Mutating a minibinder against holo-[acyl-carrier-protein] synthase

Our target was holo-[acyl-carrier-protein] synthase, with this sequence: MQVLRHGCNDAREENAMIIGLGTDVAEVERFRFDDEKLAKFSRKIFTPEEIAHARRHRYPHERLAGAFAAKEATRKAFGHAIPWRLIGVRHEGSGKPYVALLGRAAHLITARGVWRMHLSISHSEVNAVATVILEADDQAGGVVSRSLDSEEIAAK

The minibinder started as: MSDDDDDLVLIRIETVEVNGKRWRLILFERNGKDYYVEFTEPGKEPIRFEMDKDGNLLPGSPDKKHPDAEALKAAGQEVVKEFIAEQ

This is the structural model for those sequences.
């Protein structure tokens, strides 16, 4: 069996097809919630896993800002108003963040012909910044475009 | 089918080369315990394997008649193993 890794092998391959790019800046102080606001926003924006992860950090509001920026960057990269709760932000043991698409949101991968998805998050004391890049397969020859209404994705 | 898909979480997309062909591999997690690996060749139906965290196939594995099935299974098992090691 021959299995070759994807990624940045052989820098002479210049045919990568970026089909989506999103970046977002979230002001950290926006996420300094009291318990009442956190309960309300957690139902709409954050998954339980994201809230638990943030609560383990000394400054939960920085983590929530990062997660929100990543969700917004994802929405911008896909060009769809995906419900925030269907975009999960998770972390590997190393701390490296990645996007998890819940339920029906994962259909966007097929509909857009996404072959790679990248996430990076950075913080200062004031802002969290996230960038998401979507790539198609470089040998697919083009962008596969399907129109998926955000309301169709949000439906039950 | 669609009800079962609602509890899947897409956690990784990779490009792999198996037997000289390029495949899109999508890794899904189900209930934090089982993994669902989907291989896509352009223009064709995807090939799917479902396995536990140890790489044991669960019921519903694809028909063995696909010429690449064994190689794809092994690649999927390796990706699941790598993902778990990175957690």
């Amino acid at each position: 069996m021959q299995v070759l890794r994807h990624g940045c092998n052989d820098a002479r391959e210049e045919n990568a097809m970026i089909i989506g790019l999103g970046t977002d800046v979230a002001e950290v102080e926006r996420f300094r919630f009291d318990d009442e606001k956190l309960a309300k926003f957690s139902r709409k924006i954050f998954t339980p896993e994201e809230i638990a992860h943030a609560r383990r950090h000394r400054y939960p509001h920085e983590r929530l800002a990062g997660a929100f920026a990543a969700k917004e960057a994802t929405r911008k990269a896909f060009g769809h108003a995906i419900p925030w709760r269907l975009i999960g932000v998770r972390h590997e043991g190393s701390g490296k963040p990645y996007v998890a698409l819940l339920g029906r949101a994962a259909h966007l991968i097929t509909a857009r012909g996404v072959w790679r998805m990248h996430l990076s998050i950075s913080h200062s004391e004031v802002n969290a910044v996230a960038t998401v890049i979507l790539e198609a397969d470089d040998q697919a020859g083009g962008v596969v475009s399907r129109s998926l209404d955000s309301e169709e994705i949000a439906a039950k | 089918m669609s009800d079962d898909d609602d509890d899947l979480v897409l956690i990784r997309i990779e490009t792999v080369e198996v037997n000289g062909k390029r495949w899109r591999l999508i890794l899904f997690e189900r209930n934090g315990k089982d993994y669902y690996v989907e291989f896509t060749e352009p223009g064709k139906e995807p090939i799917r394997f479902e396995m536990d965290k140890d790489g044991n196939l669960l019921p519903g594995s694809p028909d063995k008649k696909h010429p690449d099935a064994e190689a794809l299974k092994a690649a999927g098992q390796e990706v699941v193993k790598e993902f778990i090691a990175e957690q």

Every structure and outcome here was predicted by computer, and none was confirmed by experiment.

We began with E17N, in the binder's first strand. Once it was in the sequence, predicted affinity matched the baseline, our best design so far. E17 had no steady partner, whereas N17 met target L4 through packing and a backbone hydrogen bond. Target R5 gained salt bridges but also approached the binder's like-charged R12, perhaps offsetting them. We kept the starting design.

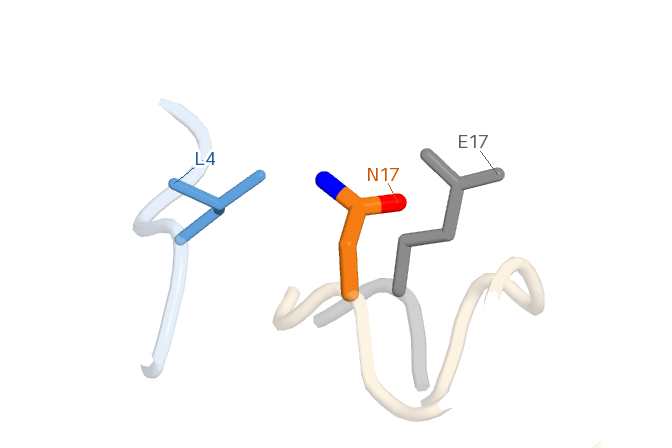
E17N beside target L4, with the old side chain gray, the new one orange and target residues blue. Only one of the repeated predictions is pictured each time, with dashes for its possible hydrogen bonds; a bond that most other predictions lack is treated as absent in the text.

I13N, compared with the baseline, was predicted to reduce affinity sharply. This first-strand isoleucine had nestled against target I109, W115 and M117, and the variant could not be placed reliably. A polar amide probably suited that greasy patch poorly, and we dropped it.

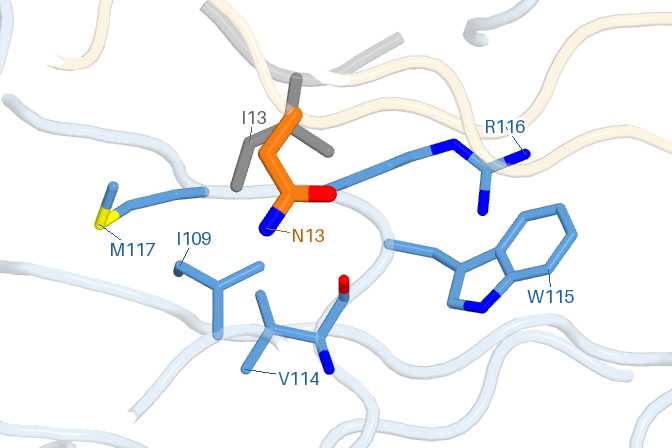
I13N overlaid on the earlier pose, with target I109, W115 and M117.

Bearing V9F, on the same strand, the binder was predicted to bind far less strongly. The valine had rested on target L102; with phenylalanine, no dependable complex emerged. The ring may have been too bulky, so valine stayed.

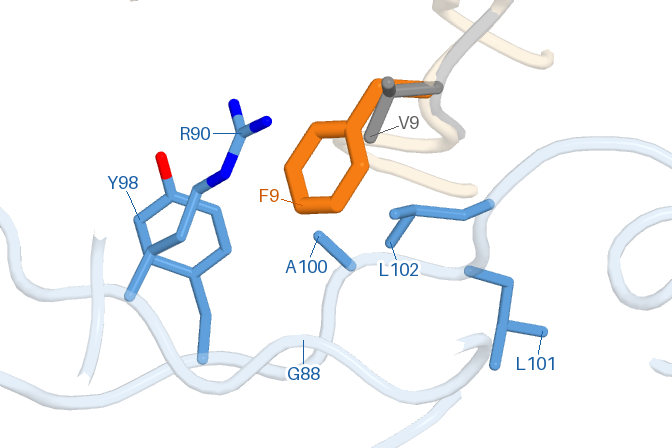
V9F overlaid on the earlier pose, near target Y98, A100 and L102.

In round four, the predicted affinity conferred by E86A exceeded the baseline's. At the end of the binder's helix, E86 had sat near another negative charge, target E92. Alanine packed against E92 and preserved the backbone hydrogen bond to target G93, so relief of repulsion was the likely explanation. This became the baseline.

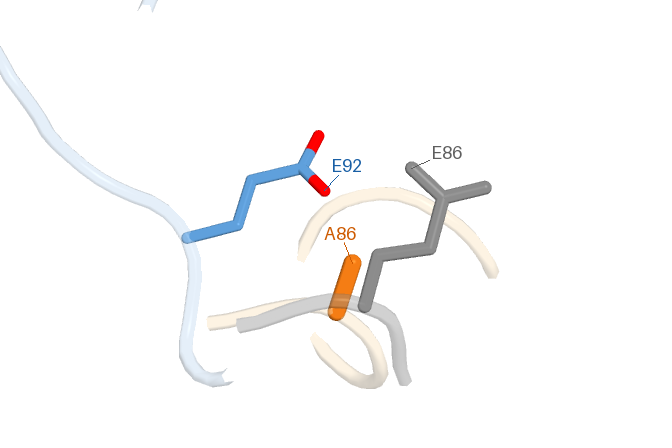
E86A beside target E92.

The W23F variant's affinity was estimated to be close to the baseline's. Either aromatic ring, on the binder's second strand, only grazed target W115. The pose shifted, and binder R22 regained a contact with target Q139 lost in the previous round, but we stayed with tryptophan.

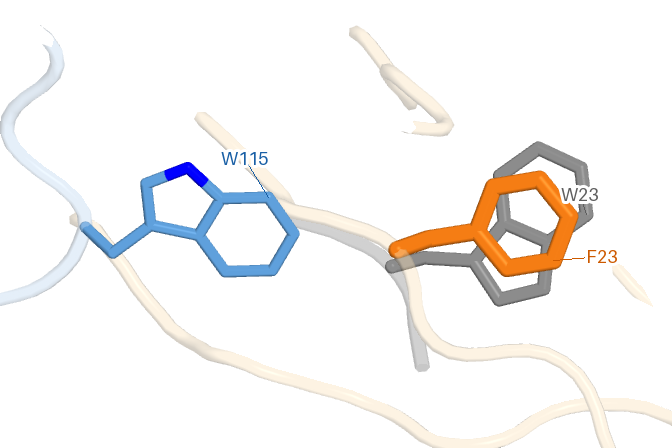
W23F beside target W115.

Once L10E and I11V entered the first strand together, predicted affinity was far lower. L10 had hydrogen-bonded to the backbone of target L101 and packed against L101, A106 and I109, while I11 leaned on target Y98. The variant had no convincing placement. Burying a charge was the obvious suspect, although shortening I11 could have contributed. We discarded both.

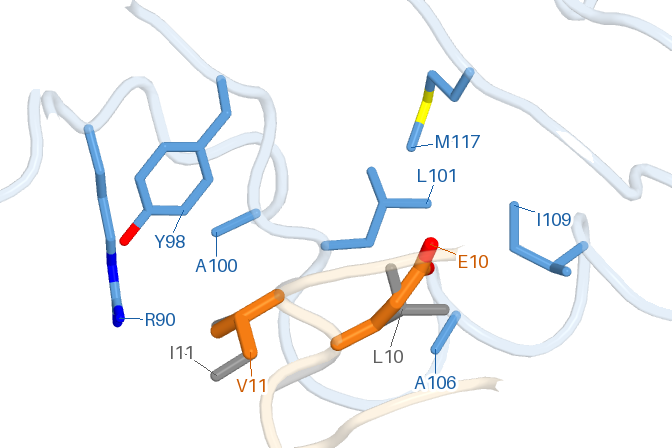
L10E and I11V overlaid on the earlier pose, near target Y98, L101, A106 and I109.

V9R was predicted to weaken binding greatly relative to the baseline. Valine had by now been touching target A100 as well as L102, and arginine left the complex uncertain. Since the neutral phenylalanine had fared similarly, size seemed a better common explanation than charge. Valine stayed again.

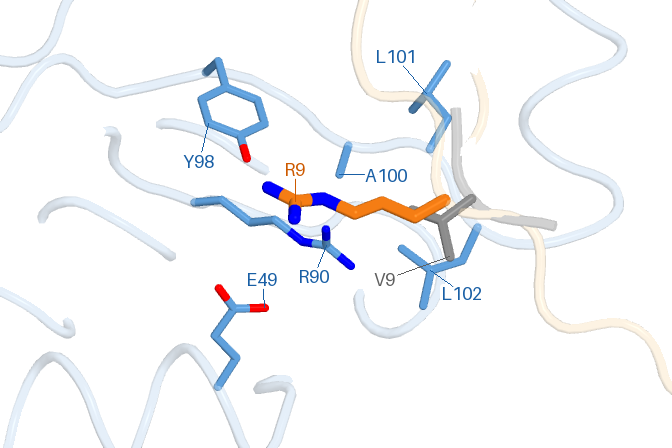
V9R overlaid on the earlier pose, near target R90, A100 and L102.

With T15P in its first strand, the binder was expected to bind more strongly. Threonine had packed on target W115 and hydrogen-bonded to R116; proline packed on both. The pose shifted, bringing binder I13 against R116 and giving binder E14 a backbone hydrogen bond to W115, while binder R12 lost its salt bridge to target E92. Proline often disrupts strands, but here its ring may have favored a snugger fit. We carried it forward.

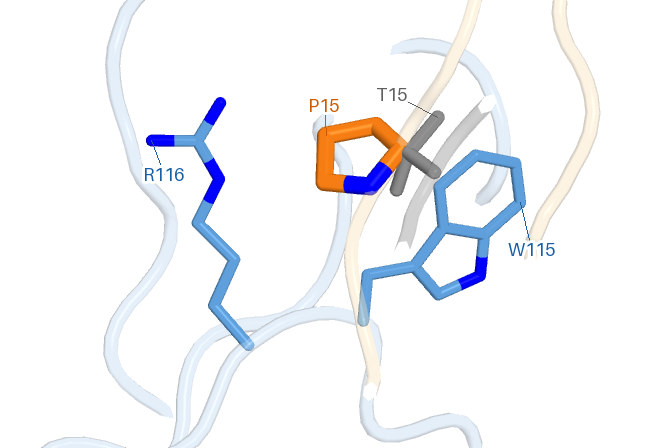
T15P with target W115 and R116.

In round nine, the modelled affinity with K64A about equalled the baseline's. Neither lysine nor alanine in this binder loop touched the target consistently, and we left the baseline alone.

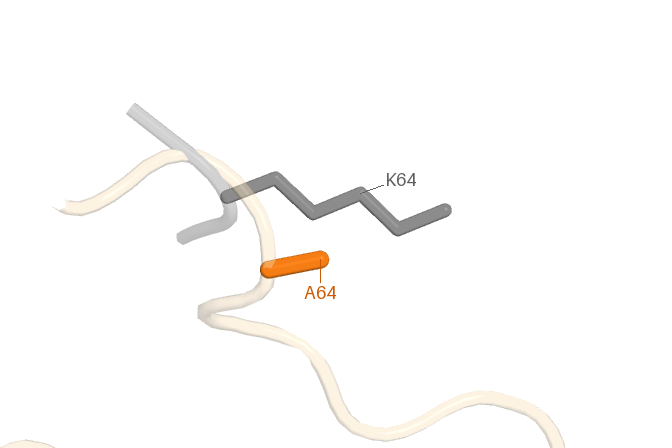
K64A, with no target residue near enough to draw.

The V18I variant's affinity was estimated to be near the baseline's. This first-strand position had no lasting target contact with either side chain. Binder R24 lost its hydrogen bond to the backbone of target V114, apparently at little cost. We retained valine.

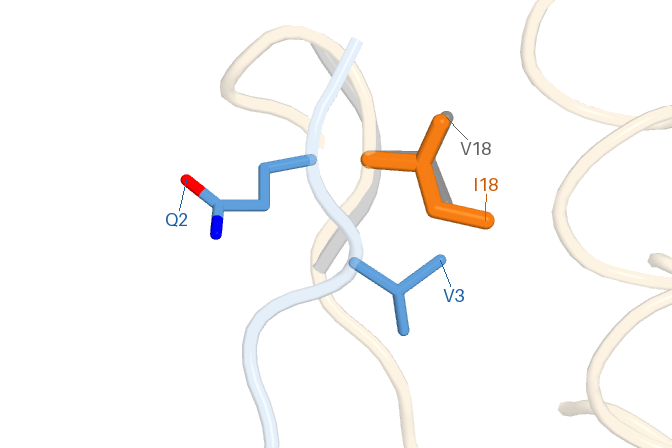
V18I with target Q2 and V3.

Once E29D and E82V were in place, predicted affinity was essentially unchanged. On the second strand, the shorter aspartate maintained glutamate's salt bridge with target R90, suggesting that either acid could serve. Helix position 82 made no steady contact before or after. Binder L8 lost its backbone hydrogen bond to target G103, and we adopted neither mutation.

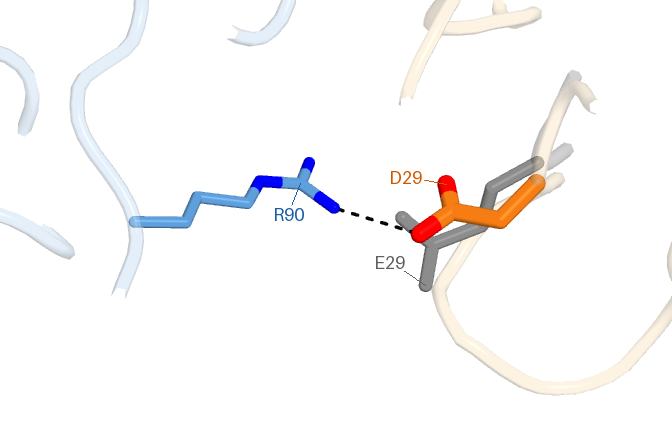
E29D beside target R90.

S2A with P15M, compared with the baseline, was predicted to reduce affinity. Near the binder's N-terminus, serine had merely brushed target H107, and alanine had no regular partner. Methionine still packed on target W115, but both position 15 and binder I13 lost their packing on R116. That pointed toward the missing proline, though the paired change could not prove it. The baseline stood.

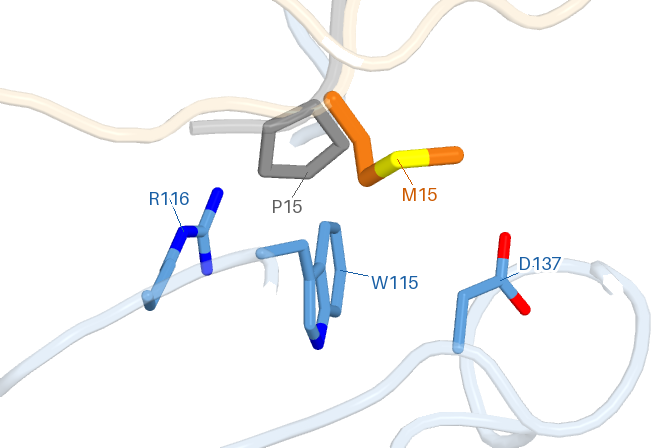
P15M with target W115, R116 and D137.

Bearing A71M and A75S, the binder was predicted to bind with about the same strength. Both positions lay in its helix, and neither the larger methionine nor the polar serine engaged the target steadily, any more than the alanines had. We set them aside.

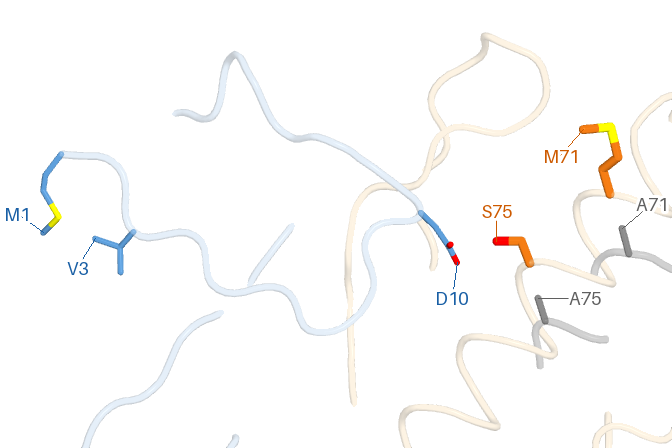
A71M and A75S with target M1, V3 and D10.

The computed affinity conferred by D6P was roughly level with the baseline's. Aspartate, in the binder's opening loop, had only skimmed target G103, so proline's lack of a stable contact probably mattered little. We kept aspartate.

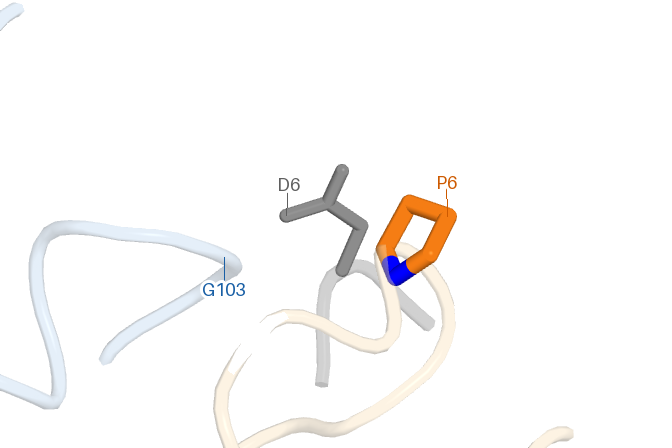
D6P near target G103.

In round fifteen, the variant with I13V and I26M was estimated to have higher affinity than the baseline. Valine, smaller but still hydrophobic, preserved isoleucine's packing on target I109, V114, W115, R116 and M117. On the second strand, I26 had scarcely reached I109, whereas the longer, flexible methionine packed against it. Binder R24 exchanged its hydrogen bond to V114 for one to target T110, and binder V9 lost touch with target A100. Better packing around I109 was a plausible cause, but neither mutation was tested alone. Both joined the baseline.

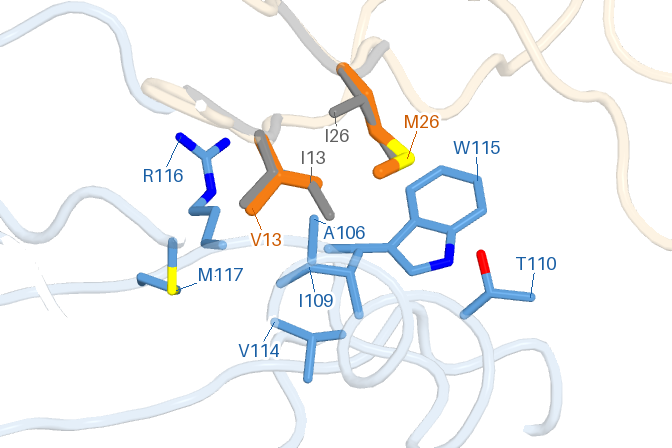
I13V and I26M with target I109, T110, V114, W115, R116 and M117.

The A69L variant's affinity was estimated to stay about where the baseline's was. The pose moved, but neither side chain at this position in the binder's helix held a target contact, and alanine remained.

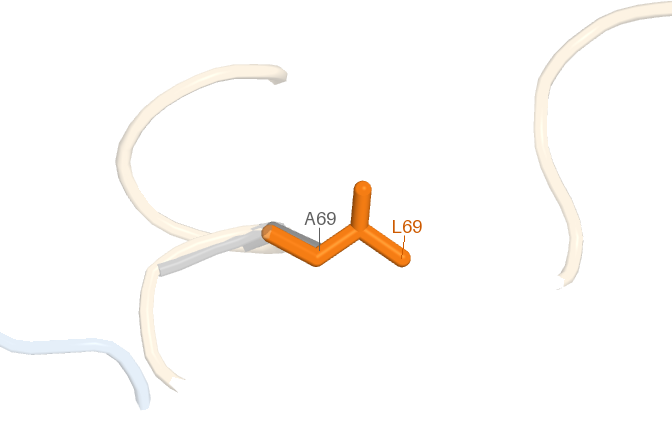
A69L with the old binder overlaid on the new pose and no target residue near enough to draw.

The best design therefore came from round fifteen. It carried I13V, T15P, I26M and E86A, had a confidently modelled interface, and was predicted to bind far more strongly than the starting design. Its sequence was: MSDDDDDLVLIRVEPVEVNGKRWRLMLFERNGKDYYVEFTEPGKEPIRFEMDKDGNLLPGSPDKKHPDAEALKAAGQEVVKEFIAAQ

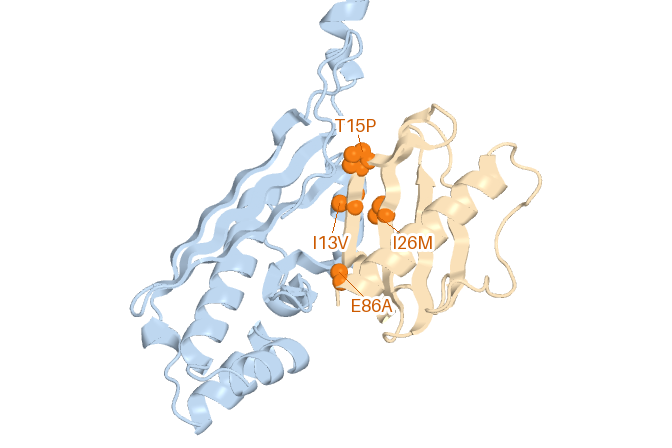
The final complex, with the target pale blue, the binder pale orange and side chains that differ from the start as orange spheres.

So what did this target want? The predictions favored a binder strand anchored by backbone hydrogen bonds, from L8, L10 and E14 to target G103, L101 and W115 respectively, and lined with hydrophobic side chains. These were a compact valine at 9 against target L102, leucine at 10 against L101 and I109, isoleucine at 11 against Y98, valine or isoleucine at 13 between I109 and M117, and proline at 15 against W115 and R116. From the second strand, methionine at 26 added packing on target I109.

Around that core, the favored design placed binder R22 by target D137, binder R24 by target T110, and an acid at 29 by target R90. Binder P42 and F83 rested on target W115 and Y98, though we never varied them, and a small, neutral residue at 86 suited target E92.

The predictions argued against bulk at binder position 9, a polar side chain at 13 and an acid at 86, and, less certainly, against a charge at 10 or methionine in place of proline at 15. Mutations at positions with little or no target contact made little predicted difference.